The target is a PqqD family protein from Dyadobacter sediminis: MTTYSLKKQDLVHSTFGETSLWMIKENGHIVELNESAQFIIDLLSQQNQTADSILAAVCAEYDVAASECQSDVTQTIDDLVMAGLLDVC

The starting binder is a 116-residue nanobody, numbered sequentially rather than by an antibody scheme: QVQLQESGGGLVQAGGSLRLSCAASGNIRNIGEMGWYRQAPGKEREFVAGIEDGITDYADSVKGRFTISRDNAKNTVYLQMNSLKPEDTAVYYCAAYFRSRNISYWGQGTQVTVSS

The two are predicted to dock like this:
């Protein structure tokens, strides 16, 4: 079962209004997240998550069926891993 | 993670030209659009130019003066800036949007200063 964790030790976080800015410590680059990506990061700030638990939370928050958002959620998780915000366990 | 290396900024007289470069490396498979934004002191960051799959877009204030291009073999985008004006003075940021558009990745910026 794949779990994801937020790479807190590699990041500097700042909240600016409703938008979170994440700086990668290694290179100083900024990652900006839209609302739904930030929601996923907020879940992971609380505890590690599986893809299924992230999907369930997103569907509940935005009141959509899993079949309608699964592809987008999966892609967003992959993007967050590629951007260096998440580890895969 | 993604690395964005900006270069080509500097000081130039009005009417002059500069060419900015942004080389992307690392985990770049998920990147779709790349482009340039700029921010002058005390102002909000504004879109300058973007390119995705050969399709370009420009802010009205730079159309006809700036040209964006991409070298896919080098994963590098360029901004050719001609007929520069003092109001073009800003920090120019390379931006990379992931295909989902939920996430954007931003370089540290390069200063462009256009003197009268």
């Amino acid at each position: 079962m794949t779990t994801y964790s937020l790479k807190k030790q590699d990041l500097v976080h700042s909240t600016f209004g409703e938008t979170s800015l994440w700086m990668i410590k290694e290179n100083g680059h900024i990652v900006e997240l839209n609302e739904s990506a930030q929601f996923i990061i907020d879940l992971l700030s609380q505890q590690n998550q599986t893809a299924d638990s992230i999907l369930a939370a997103v569907c509940a928050e935005y009141d959509v069926a899993a079949s309608e958002c699964q592809s987008d959620v999966t892609q967003t998780i992959d993007d967050l891993v590629m951007a260096g915000l998440l580890d895969v366990c | 993670q993604v690395q964005l290396q900006e270069s080509g900024g500097g000081l130039v007289q009005a009417g002059g030209s500069l060419r900015l470069s942004c080389a992307a490396s690392g985990n770049i498979r998920n990147i779709g659009e790349m482009g340039w934004y700029r921010q002058a002191p005390g102002k909000e960051r504004e879109f300058v130019a973007g390119i995705e799959d050969g399709i370009t877009d420009y802010a009205d204030s730079v159309k006809g003066r700036f040209t964006i291009s991409r070298d896919n073999a080098k994963n590098t985008v360029y901004l050719q800036m001609n007929s520069l004006k003092p109001e073009d003075t800003a920090v120019y940021y390379c931006a990379a949007y992931f295909r989902s558009r939920n996430i954007s990745y931003w370089g540290q910026g390069t200063q462009v200063t256009v003197s009268s």

The site spans a target strand, Ile30 to Leu33, and a helical face running from Gln75 to Ala83. The binder's CDR3 lies across both: Ser104 and the adjoining framework residue Trp106 pair with the strand through their backbones, while Phe98, Ser100, Asn102 and Ile103 meet the helix. CDR1 reaches the target's Asp78, Asp79 and Met82. All structures and binding effects described here are computed, not measured. Each step is compared with the parent sequence, the best design up to that point.

The first step is S100H in CDR3, and predicted affinity is essentially unchanged. Ser100 hydrogen-bonds to the target's Asp79, whereas histidine rests against Gln75. The binder's Asn102 picks up a bond to Asp79 while giving up its side-chain contacts with the target's Asn34, which may even out the exchange. The swap is not kept.

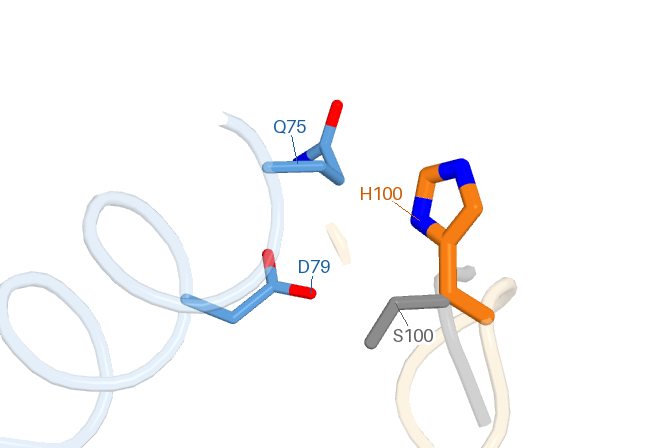
S100H beside the target's Gln75 and Asp79, with the old side chain gray, the new one orange and target residues blue. Dashes in these pictures mark polar contacts in a single prediction; the text goes by what most predictions agree on, which may be fewer bonds.

Next, F98V and I103F go in together, and predicted affinity decreases sharply. In the parent, Phe98 covers the target's Asp79, Met82 and Ala83, and Ile103 sits against Leu33, Asp79 and Leu80. With one side chain shrunk and the other enlarged, no reliable complex is predicted, and this step cannot apportion the blame.

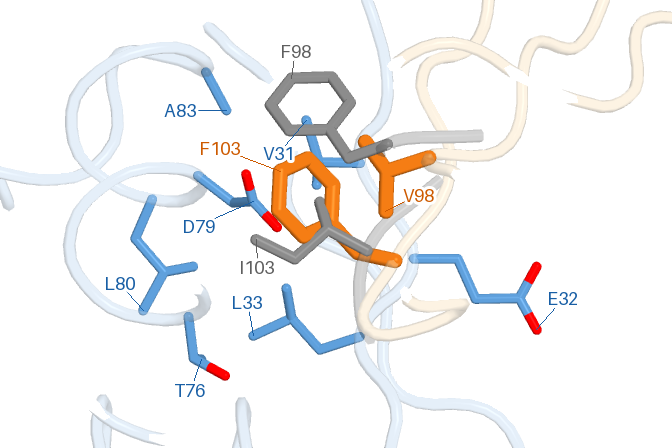
F98V and I103F with nearby target residues, including Leu33, Asp79, Leu80 and Ala83.

N27D, in CDR1, scores level with the parent sequence. The binder's Asn27 lies against the target's Met82 and hydrogen-bonds to its backbone. Aspartate, similar in shape but lacking the amide donor, keeps only the packing, so that bond appears to be worth little. The parent stands.

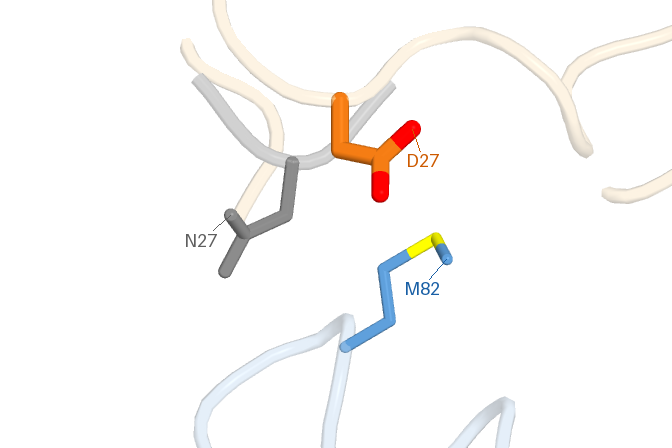
N27D next to the target's Met82.

With F98R, predicted affinity decreases steeply. Arginine could in principle pair with the target's Asp79, but the variant has no trustworthy pose. The phenyl ring it replaces also covers Met82 and Ala83, a nonpolar surface that probably suits a charged group poorly.

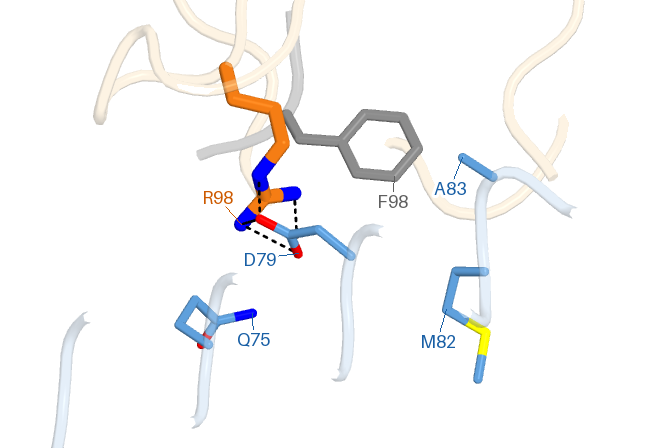
F98R among the target's Gln75, Asp79, Met82 and Ala83.

The swap F98K is far inferior by the score. Lysine offers a flexible chain and a positive tip where the ring lay flat on the target's helix, and again the complex cannot be placed with confidence. An acidic neighbour is apparently not reason enough to put a base here.

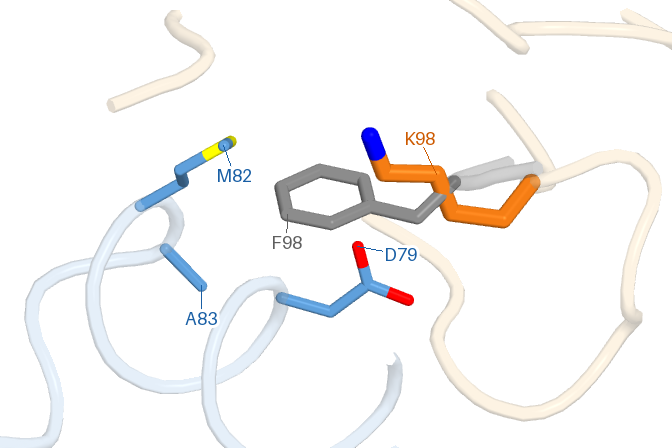
F98K facing the target's Asp79, Met82 and Ala83.

F98W brings a large decrease in predicted affinity. Tryptophan is still aromatic, yet no dependable binding mode emerges. The space over the target's Asp79, Met82 and Ala83 may accommodate a single ring but not the broader indole.

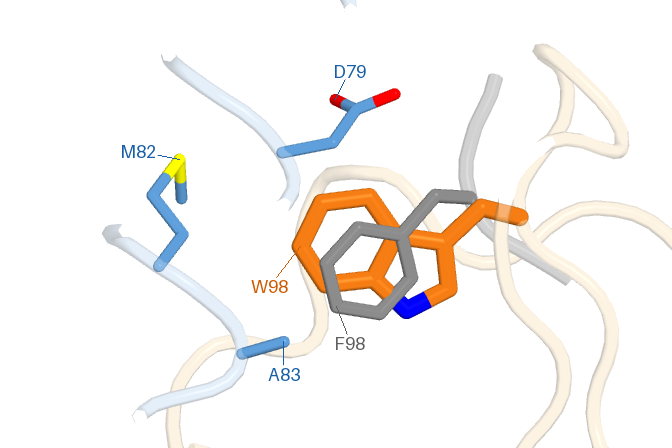
F98W shown with the target's Asp79, Met82 and Ala83.

Further along CDR3, R101N is inferior to the parent by the score. Both arginine and asparagine only graze the target's Asn34, and the one new contact is a distant one, between the binder's Gln1 and the target's Gly84. The contacts do not explain the loss, though removing a positive charge near an acidic target surface might.

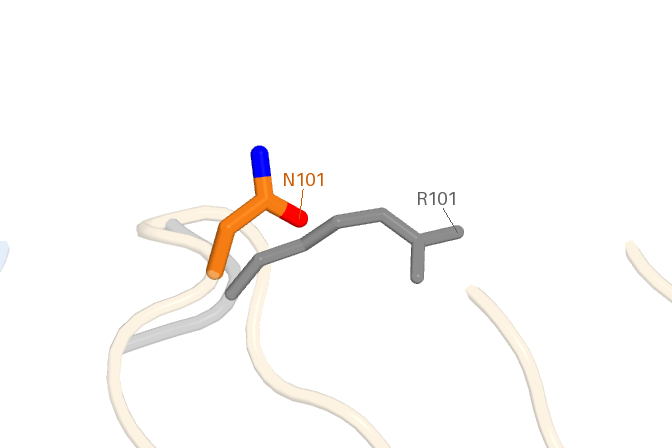
R101N, with no target residue close enough to be drawn.

Under F98D, predicted affinity decreases greatly, and no credible pose remains. Aspartate removes the ring's cover of the target's Met82 and Ala83 and would bring a negative charge close to Asp79. Both effects are likely to be unfavourable.

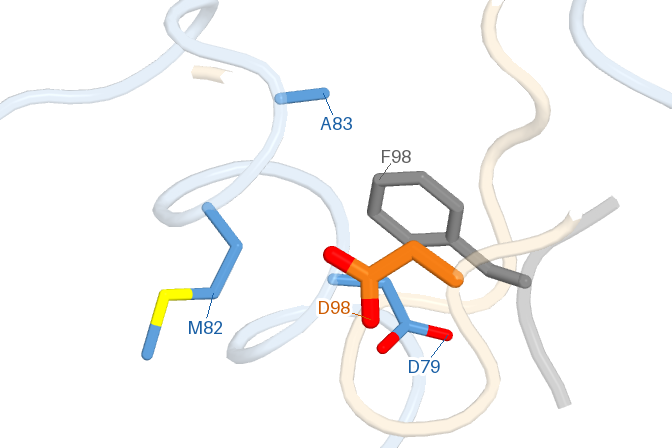
F98D laid onto the parent's pose, near the target's Asp79, Met82 and Ala83.

I103Y, also in CDR3, is much inferior by the score. Ile103 fits between the target's strand and helix, touching Leu33, Asp79 and Leu80. The tyrosine variant yields no convincing complex, plausibly because a long, rigid ring with a hydroxyl cannot fit that largely nonpolar recess.

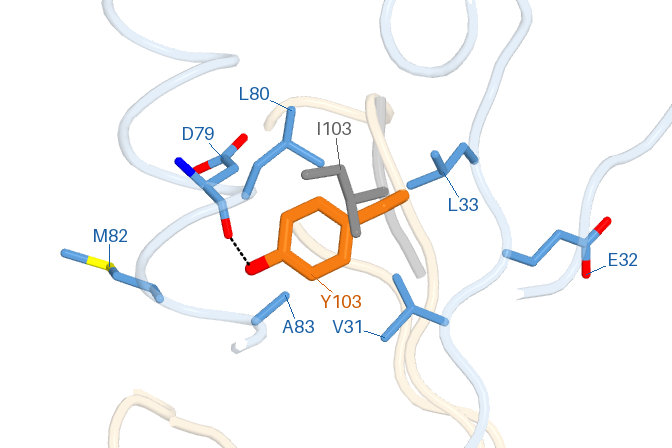
I103Y with surrounding target residues, including Val31, Leu33, Asp79 and Leu80.

For N102Y, the decrease in predicted affinity is large. The binder's Asn102 pairs backbone to backbone with the target's Asn34, and its small amide hydrogen-bonds to both Asn34 and Thr76. Tyrosine leaves the pose unresolved, and is probably too bulky to reproduce this short polar bridge.

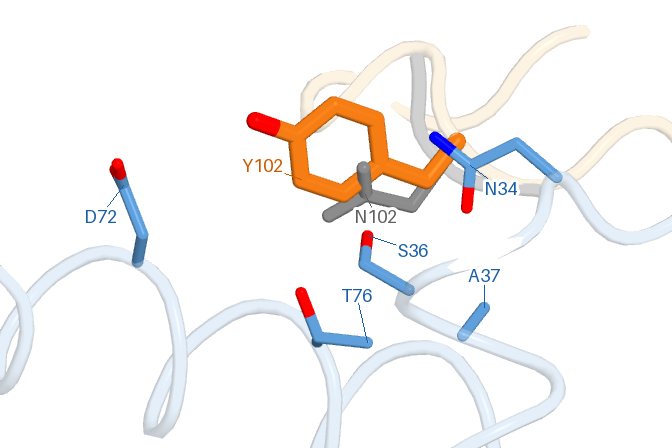
N102Y near the target's Asn34, Ser36, Ala37, Asp72 and Thr76.

F98V on its own decreases predicted affinity, though less severely than the earlier pair containing it. The complex holds, but valine only brushes the target's Asp79 and no longer reaches Met82 or Ala83. Elsewhere, the salt bridge from the binder's Arg45 to the target's Glu32 is among the contacts lost. The comparison suggests that I103F added damage of its own.

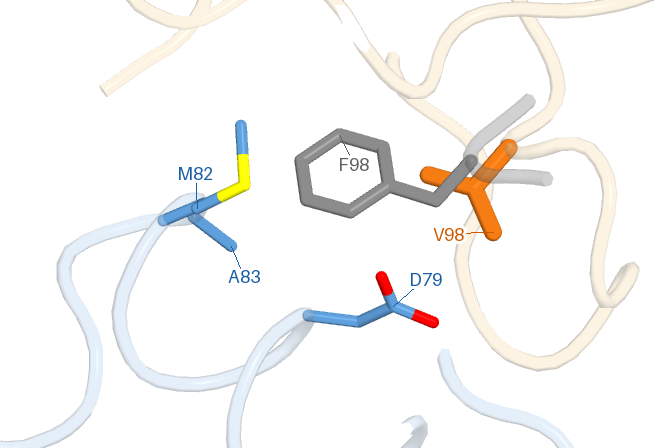
F98V opposite the target's Asp79, Met82 and Ala83.

Introducing I103P decreases predicted affinity by a wide margin, leaving no pose that can be relied on. Proline would fill less of the space by the target's Leu33 and Leu80. It also constrains the backbone between binder residues 102 and 104, both of which make main-chain bonds to the target, and may disturb that pairing.

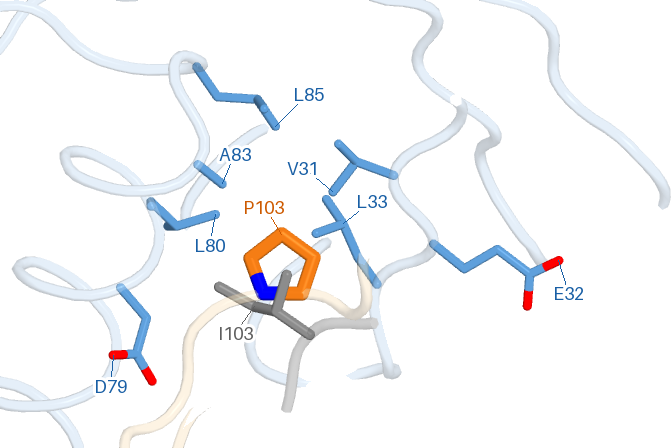
I103P laid onto the parent's pose, with the target's Val31, Leu33, Asp79 and Leu80 among the residues drawn.

The next step combines E33S in CDR1 with Y97D in CDR3, and predicted affinity increases. Neither binder position has a steady target contact before or after. The gains lie nearby: the binder's Asn30 bonds to the backbone of the target's Asp78 and packs on Met82, and the binder's Arg99 settles against Gln75. An indirect effect on loop shape is plausible, but neither swap can be credited alone. Both enter the parent sequence.

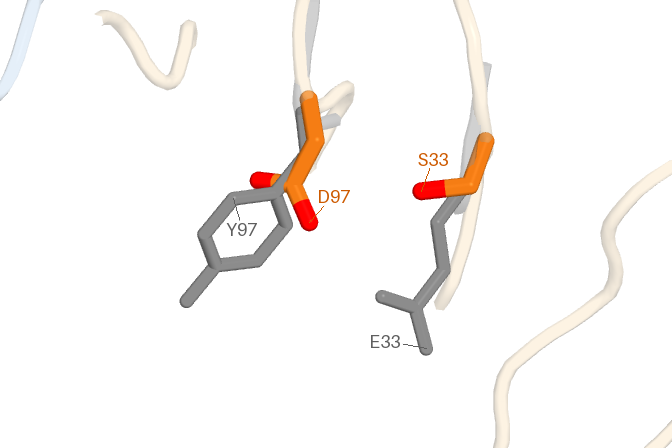
E33S and Y97D, with no target residue near enough to appear.

Repeated on this parent, N27D leaves predicted affinity about where it was. Here asparagine and aspartate both simply lie against the target's Met82, and a new touch between the binder's Ile103 and the target's Ala37 brings no clear benefit. Asn27 stays.

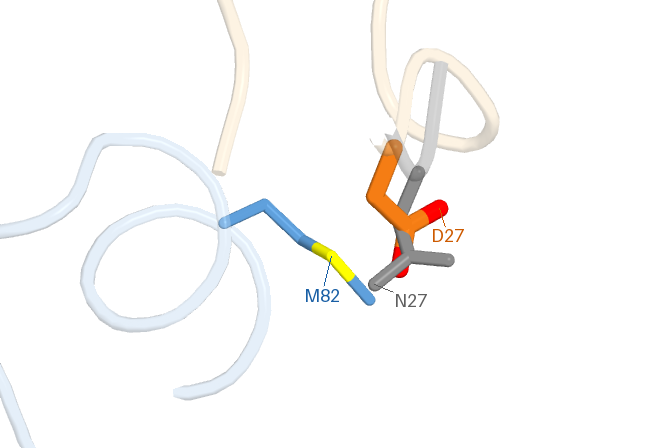
N27D alongside the target's Met82.

S100I is far inferior by the score. In the current parent, Ser100 nestles against the target's Gln75 and Thr76 and bonds to Asp79 through both backbone and side chain. Isoleucine cannot supply the hydroxyl and retains only the Gln75 contact. The binder's Asn30, Arg99 and Tyr105 each lose a contact too, suggesting a wider shift of the loops.

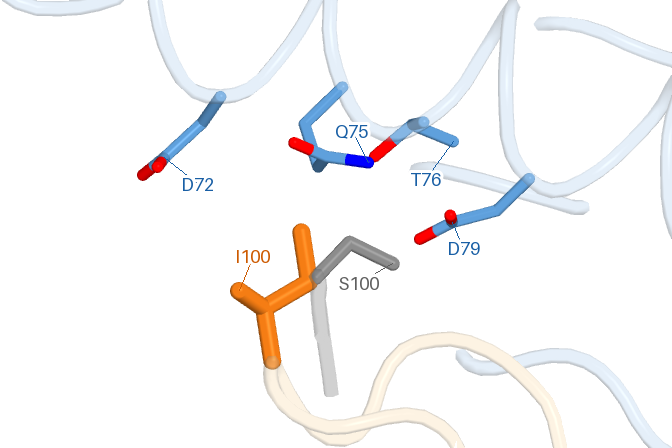
S100I beside the target's Asp72, Gln75, Thr76 and Asp79.

With S100Y, predicted affinity decreases heavily. Tyrosine has a hydroxyl, but it makes no bond to the target's Asp79 and packs only on Gln75. The binder's Asn102 turns from Asn34 to Asp79, as it did with histidine, so that adjustment does not guarantee compensation. Histidine may have been tolerated because it is smaller and more polar, or because its parent differed.

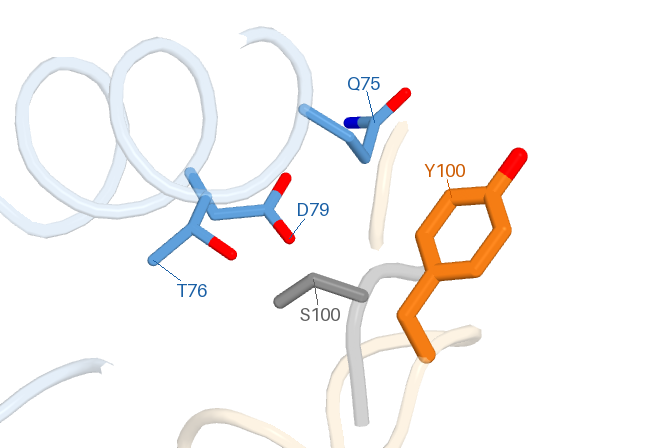
S100Y next to the target's Gln75, Thr76 and Asp79.

The swap I103V is superior by the score and is carried forward. Valine touches the same target residues as isoleucine: Leu33, Asp79 and Leu80. The contacts alone therefore give no reason for the gain, but a branched side chain one carbon shorter may sit more easily in a tight recess, consistent with the poor showing of aromatics here.

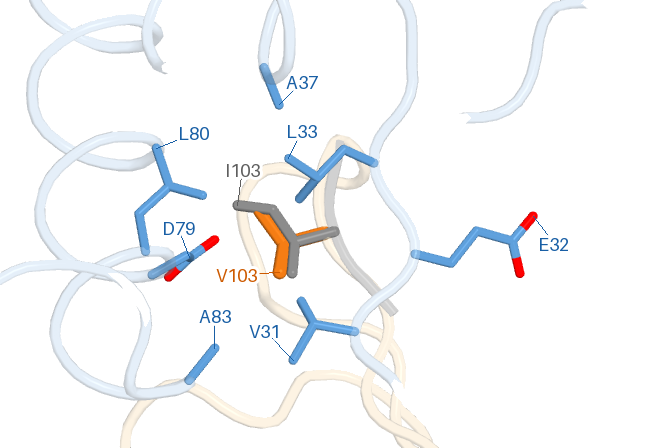
V103 replacing Ile103 (I103V), with the target's Leu33, Ala37, Asp79 and Leu80 among the residues drawn.

When S100R and R101Y are made together, predicted affinity decreases strongly. Arg100 forms a salt bridge with the target's Asp79 and hydrogen-bonds to Gln75, while Tyr101, like the arginine before it, hardly meets Asn34. However, serine's backbone bond to Asp79 and its packing on Thr76 disappear, as does the binder's Arg99 contact with Gln75. Either swap could be responsible, and the new salt bridge does not rescue the pair.

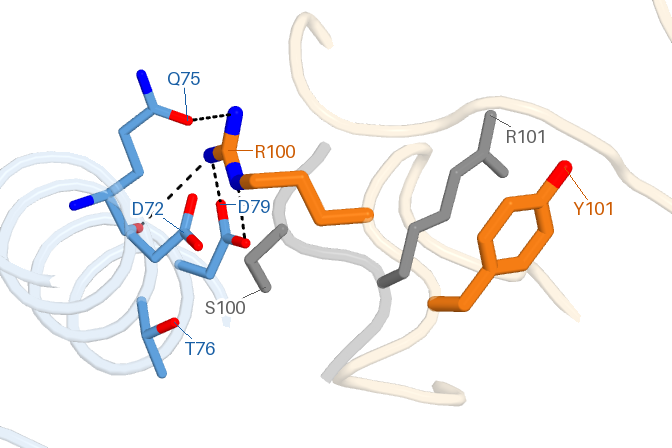
S100R and R101Y near the target's Asp72, Gln75, Thr76 and Asp79.

S104T, in CDR3, increases predicted affinity and joins the parent sequence. Serine and threonine make the same backbone pairing with the target's Glu32. Hydrogen bonds from the binder's Asn102 to the target's Ser36 and from the binder's Gln108 to the target's Asn27 backbone are actually lost, so new contacts are not the explanation. Threonine's preference for extended strands may steady the paired segment.

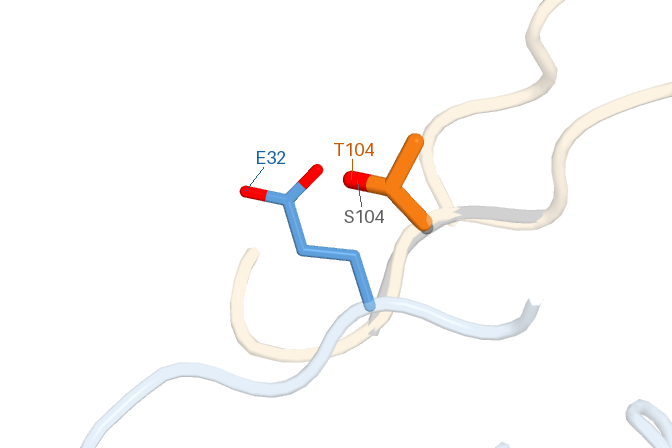
S104T beside the target's Glu32.

The best design carries E33S, Y97D, I103V and S104T. It is far superior to the start by the score, and its interface is predicted with confidence: QVQLQESGGGLVQAGGSLRLSCAASGNIRNIGSMGWYRQAPGKEREFVAGIEDGITDYADSVKGRFTISRDNAKNTVYLQMNSLKPEDTAVYYCAADFRSRNVTYWGQGTQVTVSS

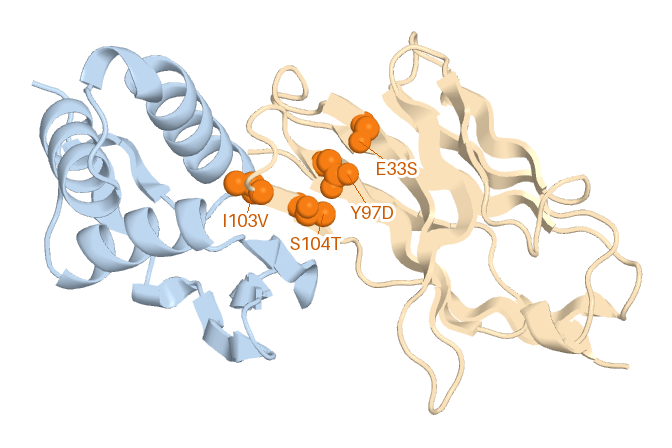
The whole final complex, with the target pale blue, the binder pale orange and side chains that differ from the start as orange spheres.

The predictions favor a binder that pairs its backbone with the target's strand and fits closely against the neighbouring helix. Binder positions 102, 104 and 106 supply that pairing, to the target's Asn34, Glu32 and Ile30, with threonine preferred over serine at 104. Position 98 wants phenylalanine over the target's Asp79, Met82 and Ala83, and position 103 wants a compact, branched hydrophobe, best of all valine, against Leu33 and Leu80. Small polar side chains suit the rest of the loop's contact face: serine at 100 for the target's Asp79, and asparagine at 102 for Asn34 and Thr76. The binder's Tyr105 and Trp106 add packing along the strand, and its Arg29 and Asn30 engage the target's Asp78, though none of these was varied.

Away from the core, the predictions favor keeping Ser33 and Asp97 as a pair and leaving Arg101 in place, while binder position 27 accepts asparagine or aspartate. They argue against charged, smaller or larger replacements for Phe98, aromatics or proline at 103, tyrosine at 102, and bulky hydrophobic side chains at 100. Around this site, the modelled gains come from small adjustments that leave the central contacts intact.